# Minibinder variants against an Rrf2 family transcriptional regulator

The target was an Rrf2 family transcriptional regulator from Pleomorphomonas.

Target sequence: MKINAVTHGALRILMICGDGEAVTLPEMADRLGMPEARVIRSCNALARAGLLVGRRGRGGGYCLSRPAAEISVLSVIDLFEPEDDMRVCGRADARACENCPLAGACAQAYRAMRDELATITVADILIGHARPPALSSA

Starting binder sequence: SREELIKRLREEFMKWRIKMSKRYLKLYKEAMRKGRPDLMELIKQKEMDLQRASRLILQAIAQANEELVNEIKREQDRAAEEVARLVAQ

Structure prediction before any mutation:
């Protein structure tokens, strides 16, 4: 498994915000089915990374800092996943991978995966999940 | 050189891919605003086609096959233009 739960949650938060309007933490938590404390941590991490902007004033909440089409899935993965532990088995360093009999095939597969993920944006995911979740309950 | 060509094609592809994503999201939101679920579904299908085409473009870039890259891009550009025409009706 390559994409952990934190990365999944971060992507879902970006999708919720991709509507363009600021979304409050209670609304996010309701739509995600997650405790607000976990949502807050993900929002703070995304804001520190420059992907979310907090809105001040009445209502509050978060919105995207840039268009959804400019936020690649790969860039989100890179924020929350260790960079290169996914290239080969759990070996300790990159030099062990250089001597691996599968190193060429694994490097090629890894690069192909990254190239494809770099082309998928939050905008593309929004279209794929076209119907909004049911309205949150108060 | 071949390496310079591949690098240029990859950079141009990424810019083009972002442009296509922006266009389909805009059209999707417009179809939604007009209450046209038939067009929303069409756009969803075209975005899936774009994802498959993007994979083929990346393969063509790896082969330094600029002609094939441009052919696939043109097919996708035409598809987006057709969708834009339908949404504008």
């Amino acid at each position: 498994m390559k994409i952990n739960a934190v990365t999944h949650g971060a992507l879902r938060i970006l999708m919720i915000c991709g509507d363009g309007e600021a979304v409050t933490l209670p609304e996010m938590a309701d739509r995600l089915g997650m405790p607000e404390a976990r949502v807050i941590r993900s929002c703070n991490a995304l804001a520190r990374a420059g992907l979310l902007v907090g809105r001040r004033g009445r209502g509050g909440g978060y919105c995207l800092s840039r268009p959804a089409a400019e936020i690649s899935v790969l860039s989100v993965i890179d924020l929350f996943e260790p960079e290169d532990d996914m290239r080969v088995c759990g070996r300790a360093d990159a030099r062990a991978c250089e001597n691996c009999p599968l190193a060429g095939a694994c490097a090629q597969a890894y690069r192909a995966m990254r190239d494809e993920l770099a082309t998928i944006t939050v905008a593309d995911i929004l279209i794929g999940h076209a119907r909004p979740p049911a309205l949150s309950s108060a | 050189s071949r390496e310079e060509l591949i690098k240029r094609l990859r950079e141009e592809f990424m810019k083009w891919r972002i442009k296509m994503s922006k266009r389909y999201l805009k059209l999707y939101k417009e179809a939604m605003r007009k209450g046209r679920p038939d067009l929303m579904e069409l756009i969803k299908q075209k975005e899936m086609d774009l994802q498959r085409a993007s994979r083929l473009i990346l393969q063509a870039i790896a082969q330094a096959n600029e002609e094939l890259v441009n052919e696939i891009k043109r097919e996708q550009d035409r598809a987006a233009e057709e969708v834009a025409r339908l949404v504008a009706q």

All structures and effects below came from computer prediction of the interface, and none was measured.

1. Phe13Ile with Ile18Asp made the starting binder much less likely to bind, by the model. Binder Phe13 had rested on target Thr119, and binder Ile18 had grazed target Ala69 and Glu70. The mutant could not be placed reliably. Losing the ring or putting an acid near Glu70 may have been responsible, and the starting design remained the parent sequence.

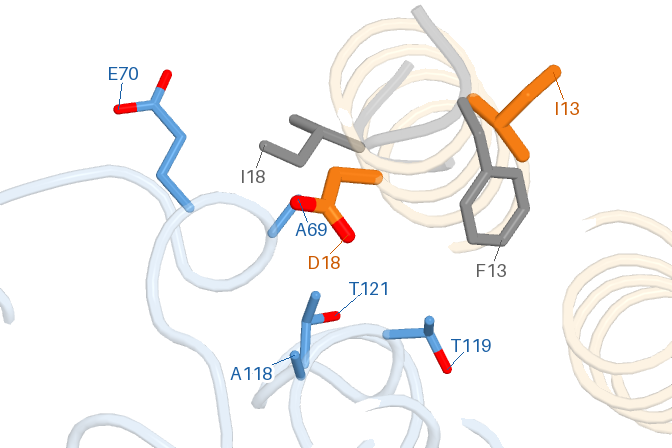
Phe13Ile and Ile18Asp overlaid on the parent's pose near target Ala69, Glu70 and Thr119, with old side chains gray, new ones orange and target residues blue. Only one of the repeated predictions is pictured each time, with dashes for its possible hydrogen bonds; some don't hold up in repeat predictions, and the text doesn't count them.

2. Lys22Ala and Lys44Gln together were predicted to be helpful. Binder Lys22 had formed a salt bridge with target Glu70, whereas alanine only brushed target Ala69. Binder Gln44 lay against target Ile127, as lysine had, and added hydrogen bonds to the target backbone at Ile127 and Ala130. Binder Ile18 also settled onto Ala69. These gains plausibly outweighed the lost salt bridge, and the mutant became the parent sequence.

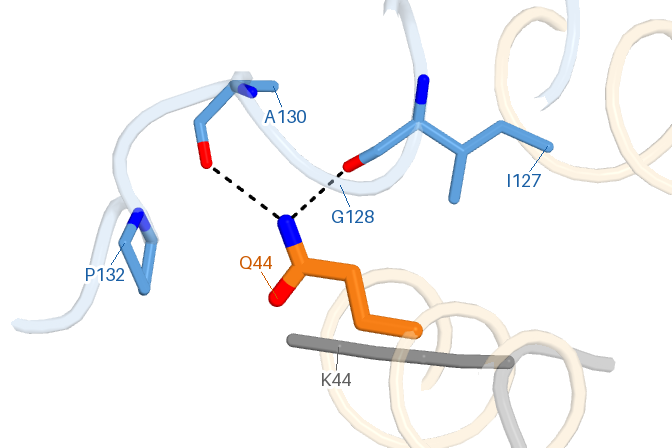
Lys44Gln beside target Ile127, Gly128, Ala130 and Pro132.

3. Leu25Phe with Pro37Met was predicted to be harmless. Binder Phe25 met the same nonpolar target patch as leucine had, made of Ala123, Leu126 and Ile127, so the patch seemed to accept a ring without rewarding it. Neither residue at binder position 37 held a lasting contact. The parent sequence was kept.

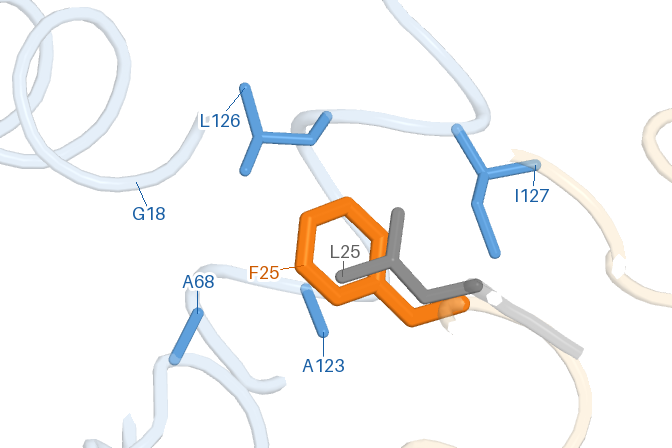
Leu25Phe beside target Ala123, Leu126 and Ile127.

4. The mutant carrying Arg10Leu and Lys29His was far less likely to bind, by the model, and was dropped. In the parent sequence, binder Arg10 had only skimmed target Asp115, as had binder Lys29 at target Gly18 and Asp19. Such light contacts did not explain why no dependable complex emerged, although removing positive charges near target acids may have mattered.

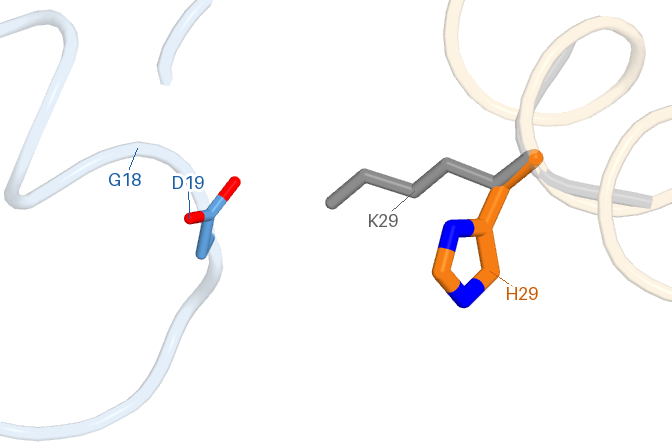
Lys29His overlaid on the parent's pose near target Gly18 and Asp19.

5. Combining Arg10Tyr, Lys29Ser and Gln44Ile was predicted to be very harmful. The mutant had no well-defined position on the target and was set aside. It lacked the same positive charges as mutant 4, and isoleucine could not make the side-chain hydrogen bonds from binder position 44 to target Ile127 and Ala130. Either loss could have contributed.

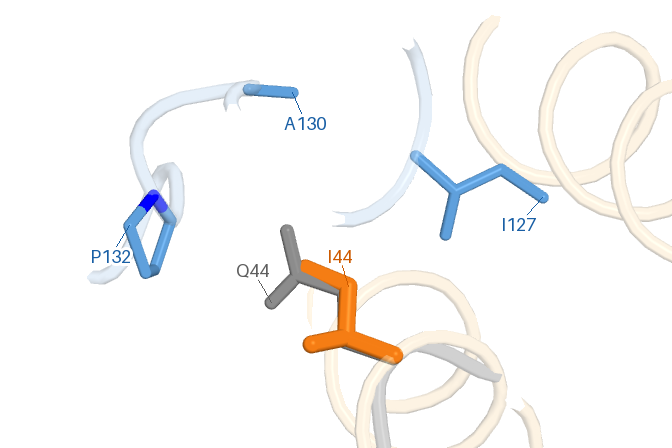
Gln44Ile overlaid on the parent's pose near target Ile127, Ala130 and Pro132.

6. Ala22Trp alone left the binder much less likely to bind, by the model. Alanine had just reached target Ala69, and with tryptophan the placement became uncertain. Since the long but flexible lysine had fitted here in the starting design, the likely problem was the rigid bulk of the indole ring. Alanine stayed.

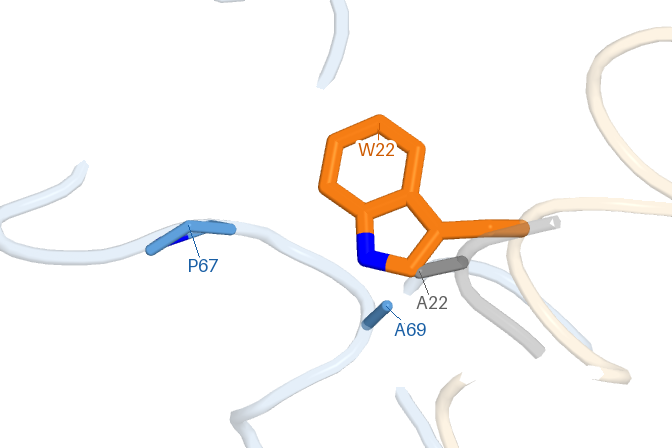
Ala22Trp near target Pro67 and Ala69.

7. Phe13Asn plus Leu58Gly was predicted to do great harm and was not kept. Binder Phe13 had covered target Thr119, and binder Leu58 had leaned on target Asp115. Neither replacement kept a persistent contact, which suggested that this part of the target needed larger nonpolar side chains to reach it. Glycine may also have destabilized the binder's second helix.

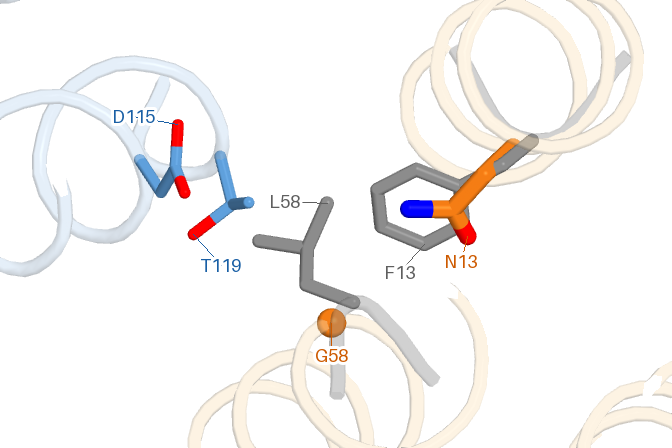
Leu58Gly and Phe13Asn near target Asp115 and Thr119.

8. With Ile43Tyr and Arg55Met, binding became far less likely, by the model. Binder Ile43 had made only glancing contact with target Ile127, while binder Arg55 had lain against target Glu116 in a salt bridge. No trustworthy arrangement was found for the mutant. Loss of the charge pair was a plausible cause, as was crowding by tyrosine, and the parent sequence stood.

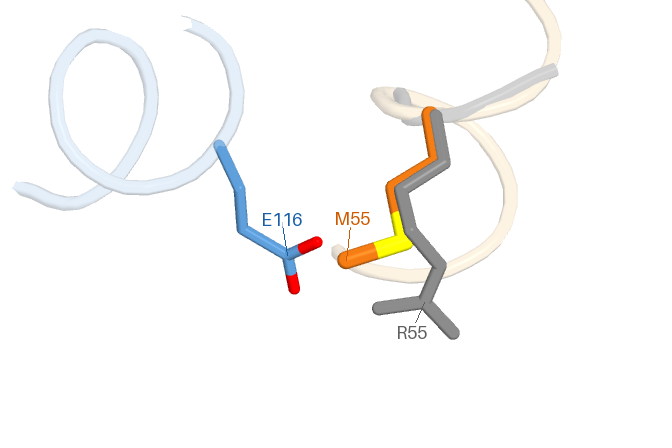
Arg55Met overlaid on the parent's pose near target Glu116.

9. Tyr28Phe on its own was predicted to be very helpful. The ring, on the binder's first helix, still lay against target Ile127 and Ala130, and binder Gln44 gained contact with target Pro132. Only a hydroxyl had been removed, so this nonpolar surface probably suited a ring with no polar group to satisfy. The mutant became the parent sequence.

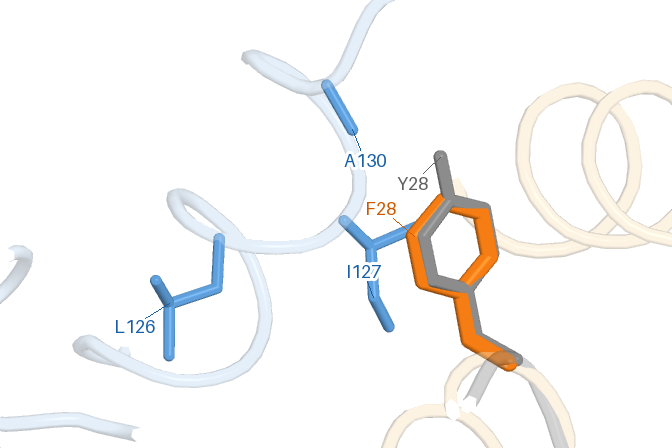
Tyr28Phe beside target Leu126, Ile127 and Ala130.

10. Ile18Val, Glu41Met and Gln44Leu gave a mutant much less likely to bind, by the model. The old side chains had met target Ala69, Leu135 and the stretch from Ile127 to Pro132, respectively. The binder now sat differently, with its Val18 on target Leu102, its Met41 on target Leu11, Val73 and Ile77, and its Leu44 on target Tyr110 and Leu117. Trading polar groups for greasy ones may have removed what specified the original site. The mutant was discarded.

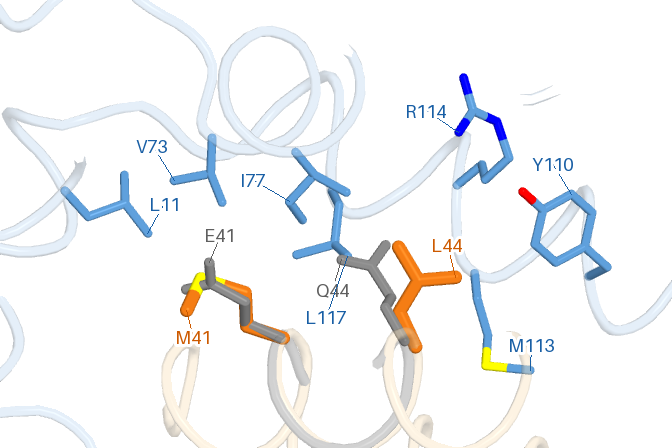
Gln44Leu and Glu41Met near target Leu11, Val73, Ile77, Tyr110 and Leu117, with the parent overlaid on the mutant's pose.

11. The single substitution Glu41Phe was predicted to be strongly harmful. Binder Glu41 had touched Leu135 in a target loop, and the mutant could not be positioned with any certainty. That contact did not explain the result, since a ring beside leucine would ordinarily be reasonable. Glutamate was retained.

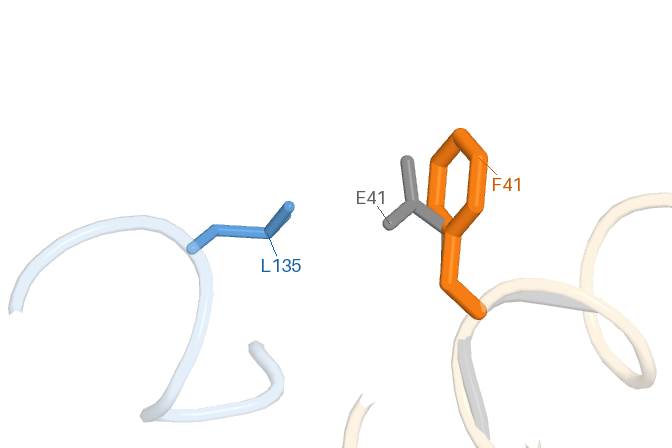
Glu41Phe overlaid on the parent's pose near target Leu135.

12. Lys7Glu, Leu25Tyr and Leu86Lys left the binder about as likely to bind, by the model. Binder positions 7 and 86 had no regular target partner before or after. Binder Tyr25 kept leucine's contacts and also reached target Asp19. Meanwhile, binder Ile18 left target Ala69, and binder Lys29 lost a hydrogen bond to the backbone of target Gly18. Gains and losses may have cancelled, and the parent sequence was unchanged.

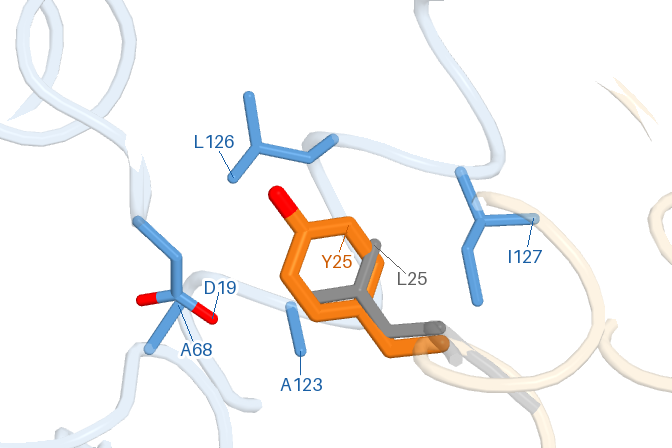
Leu25Tyr beside target Asp19, Ala123, Leu126 and Ile127.

13. Leu58Phe was predicted to be harmless. The ring preserved leucine's contact with target Asp115 and extended to target Thr119. There appeared to be room for a larger nonpolar residue but no clear benefit from it, so leucine stayed.

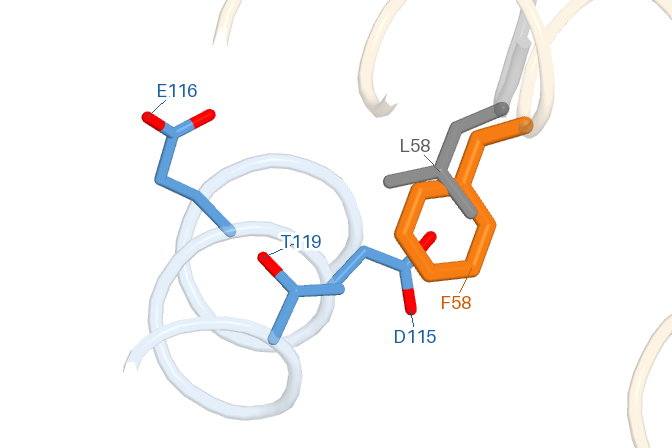
Leu58Phe beside target Asp115, Glu116 and Thr119.

14. Pairing Gln44Ile with Glu47Gly made binding much less likely, by the model. Binder Gln44 had hydrogen-bonded to the target backbone, and binder Glu47 had pressed against target Asp124 and Ile127. The mutant gave no reliable complex and was dropped. Glycine removed an acid close to Asp124, but any relief was presumably outweighed by lost hydrogen bonds, lost packing or a less stable helix.

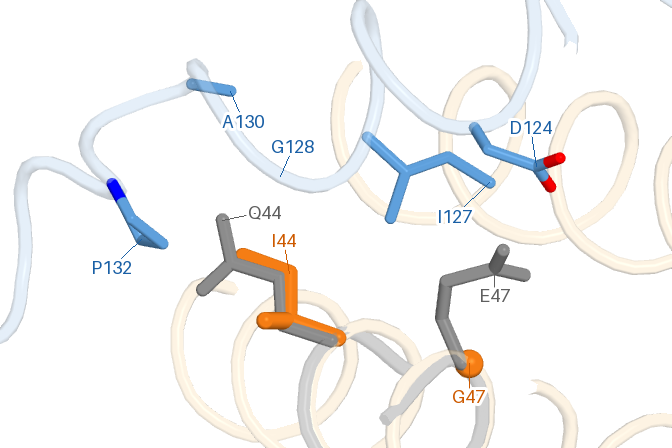
Gln44Ile and Glu47Gly overlaid on the parent's pose near target Asp124, Ile127 and Ala130.

15. Lys19Arg with Met32Gln was predicted to be neutral. Both positions lay on the binder's first helix, and neither engaged the target consistently before or after, which probably accounted for the tolerance. Neither substitution was carried forward.

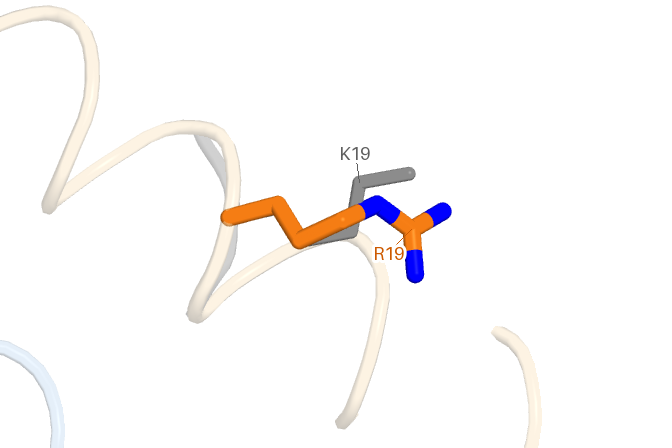
Lys19Arg, with no target residue near enough to be drawn.

16. Together, Ser21Asn, Gln44Met and Arg55Tyr were predicted to be very harmful. Each replaced a polar partner of the target: binder Ser21 had hydrogen-bonded to target Asp124, binder Gln44 had held the target backbone, and binder Arg55 had paired with target Glu116. The mutant's placement was unresolved, and the loss could not be assigned to one substitution. The parent sequence was kept.

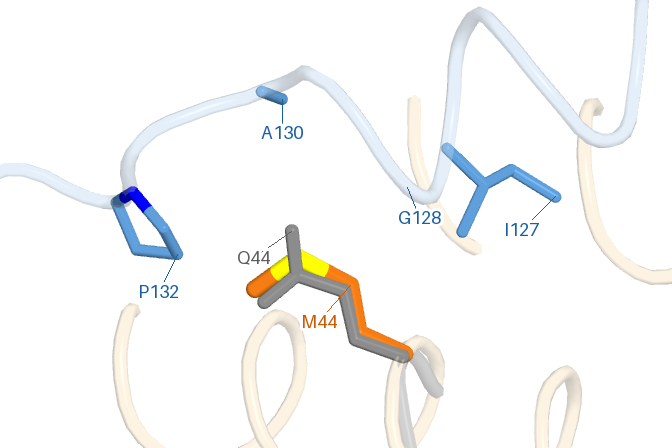
Gln44Met overlaid on the parent's pose near target Ile127, Ala130 and Pro132.

17. Leu25Tyr, Glu47Val and Lys73Met made the binder more likely to bind, by the model, and gave the new parent sequence. Binder Tyr25 occupied leucine's patch, and binder Met73 had no stable contact. Binder Val47 kept the packing against target Asp124 and Ile127 without setting one acid beside another. Binder Ser21 gained contact with target Ala69 and a hydrogen bond to target Thr121, while binder Ile18 and Lys29 lost the same contacts as in mutant 12. Because that mutant had carried Leu25Tyr without benefit, relief of charge repulsion was a reasonable explanation, though Glu47Val was never tested alone.

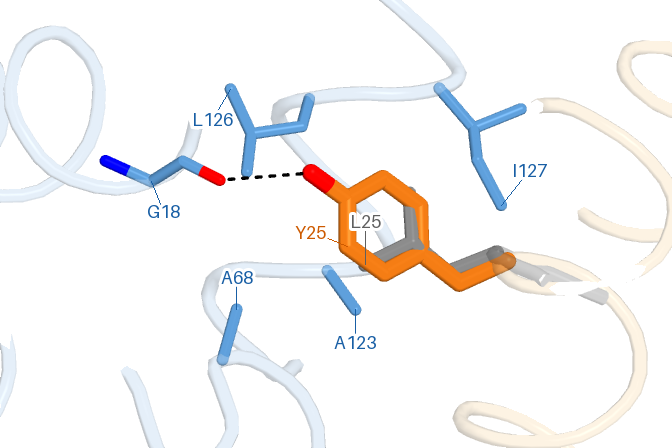
Leu25Tyr beside target Gly18, Ala123, Leu126 and Ile127.

18. Met14Lys, Tyr25Phe and Ser54Asn were jointly predicted to be harmless. Binder position 14 lost its contact with target Ala118, and binder Phe25 stayed on the usual patch. Binder Asn54 and Arg55 fitted more closely against target Thr119 and Glu116, respectively. This may have offset losses elsewhere, as binder Arg17 gave up its hydrogen bond to target Thr119 and its salt bridge to target Asp124, and binder Ser21 its hydrogen bond to target Thr121. The parent sequence stood.

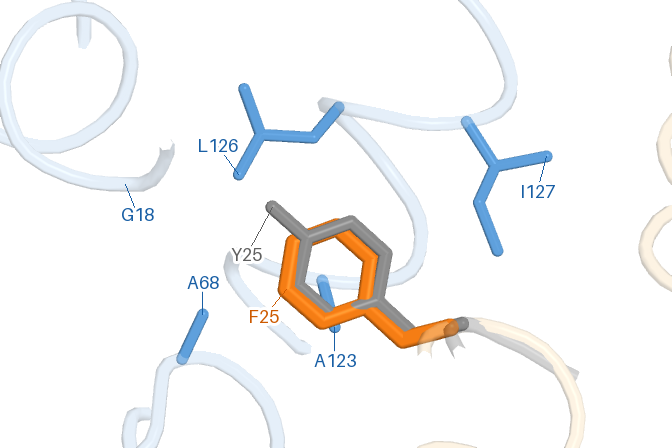
Tyr25Phe beside target Ala123, Leu126 and Ile127.

19. The mutant with Arg17Gln, Tyr25Ala and Gln51Tyr was far less likely to bind, by the model, and was not kept. Binder Arg17 had linked target Thr119 and Asp124, binder Tyr25 had covered the nonpolar patch, and binder Gln51 had hydrogen-bonded to Thr119 while touching target Ile120. No convincing complex remained. Lost polar bonds, an uncovered patch or the bulk of the new tyrosine could each have contributed.

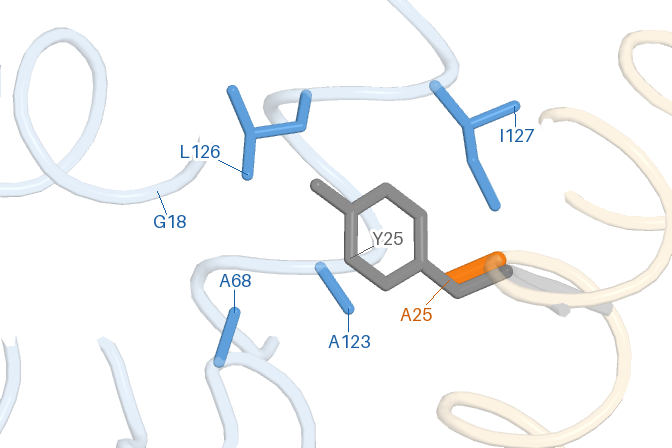
Tyr25Ala overlaid on the parent's pose near target Ala123, Leu126 and Ile127.

The best design overall was mutant 17, which carried Lys22Ala, Leu25Tyr, Tyr28Phe, Lys44Gln, Glu47Val and Lys73Met. By the model it was much more likely to bind than the starting design, and its interface was predicted with confidence.

Final binder sequence: SREELIKRLREEFMKWRIKMSARYYKLFKEAMRKGRPDLMELIQQKVMDLQRASRLILQAIAQANEELVNEIMREQDRAAEEVARLVAQ

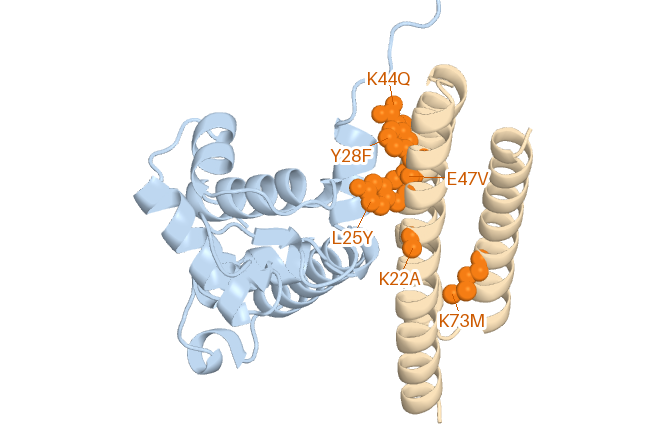
The whole final complex, with the target pale blue, the binder pale orange and side chains that differ from the start as orange spheres.

The predictions favored a binder whose first two helices lay along the target from Asp115 to Leu135, with nonpolar side chains around target Ile127. The clearest preference was for phenylalanine over tyrosine at binder position 28, while position 25 accepted leucine, phenylalanine or tyrosine. Evidence from combined substitutions also favored glutamine at binder position 44, to hydrogen-bond with the target backbone, and valine at 47, to sit uncharged beside target Asp124.

Elsewhere, the favored binder placed its Phe13 on target Thr119 and a leucine or phenylalanine at its position 58 on target Asp115. Binder Arg17, Ser21, Gln51 and Arg55 supplied polar partners for the target's Glu116, Thr119, Thr121 and Asp124, although their separate contributions were not established.

The predictions argued most directly against tryptophan at binder position 22 and phenylalanine at 41. They also disfavored combinations that made binder position 44 nonpolar, shrank Phe13, put glycine in the second helix, or removed the positive charges at binder positions 10 and 29 or at 55.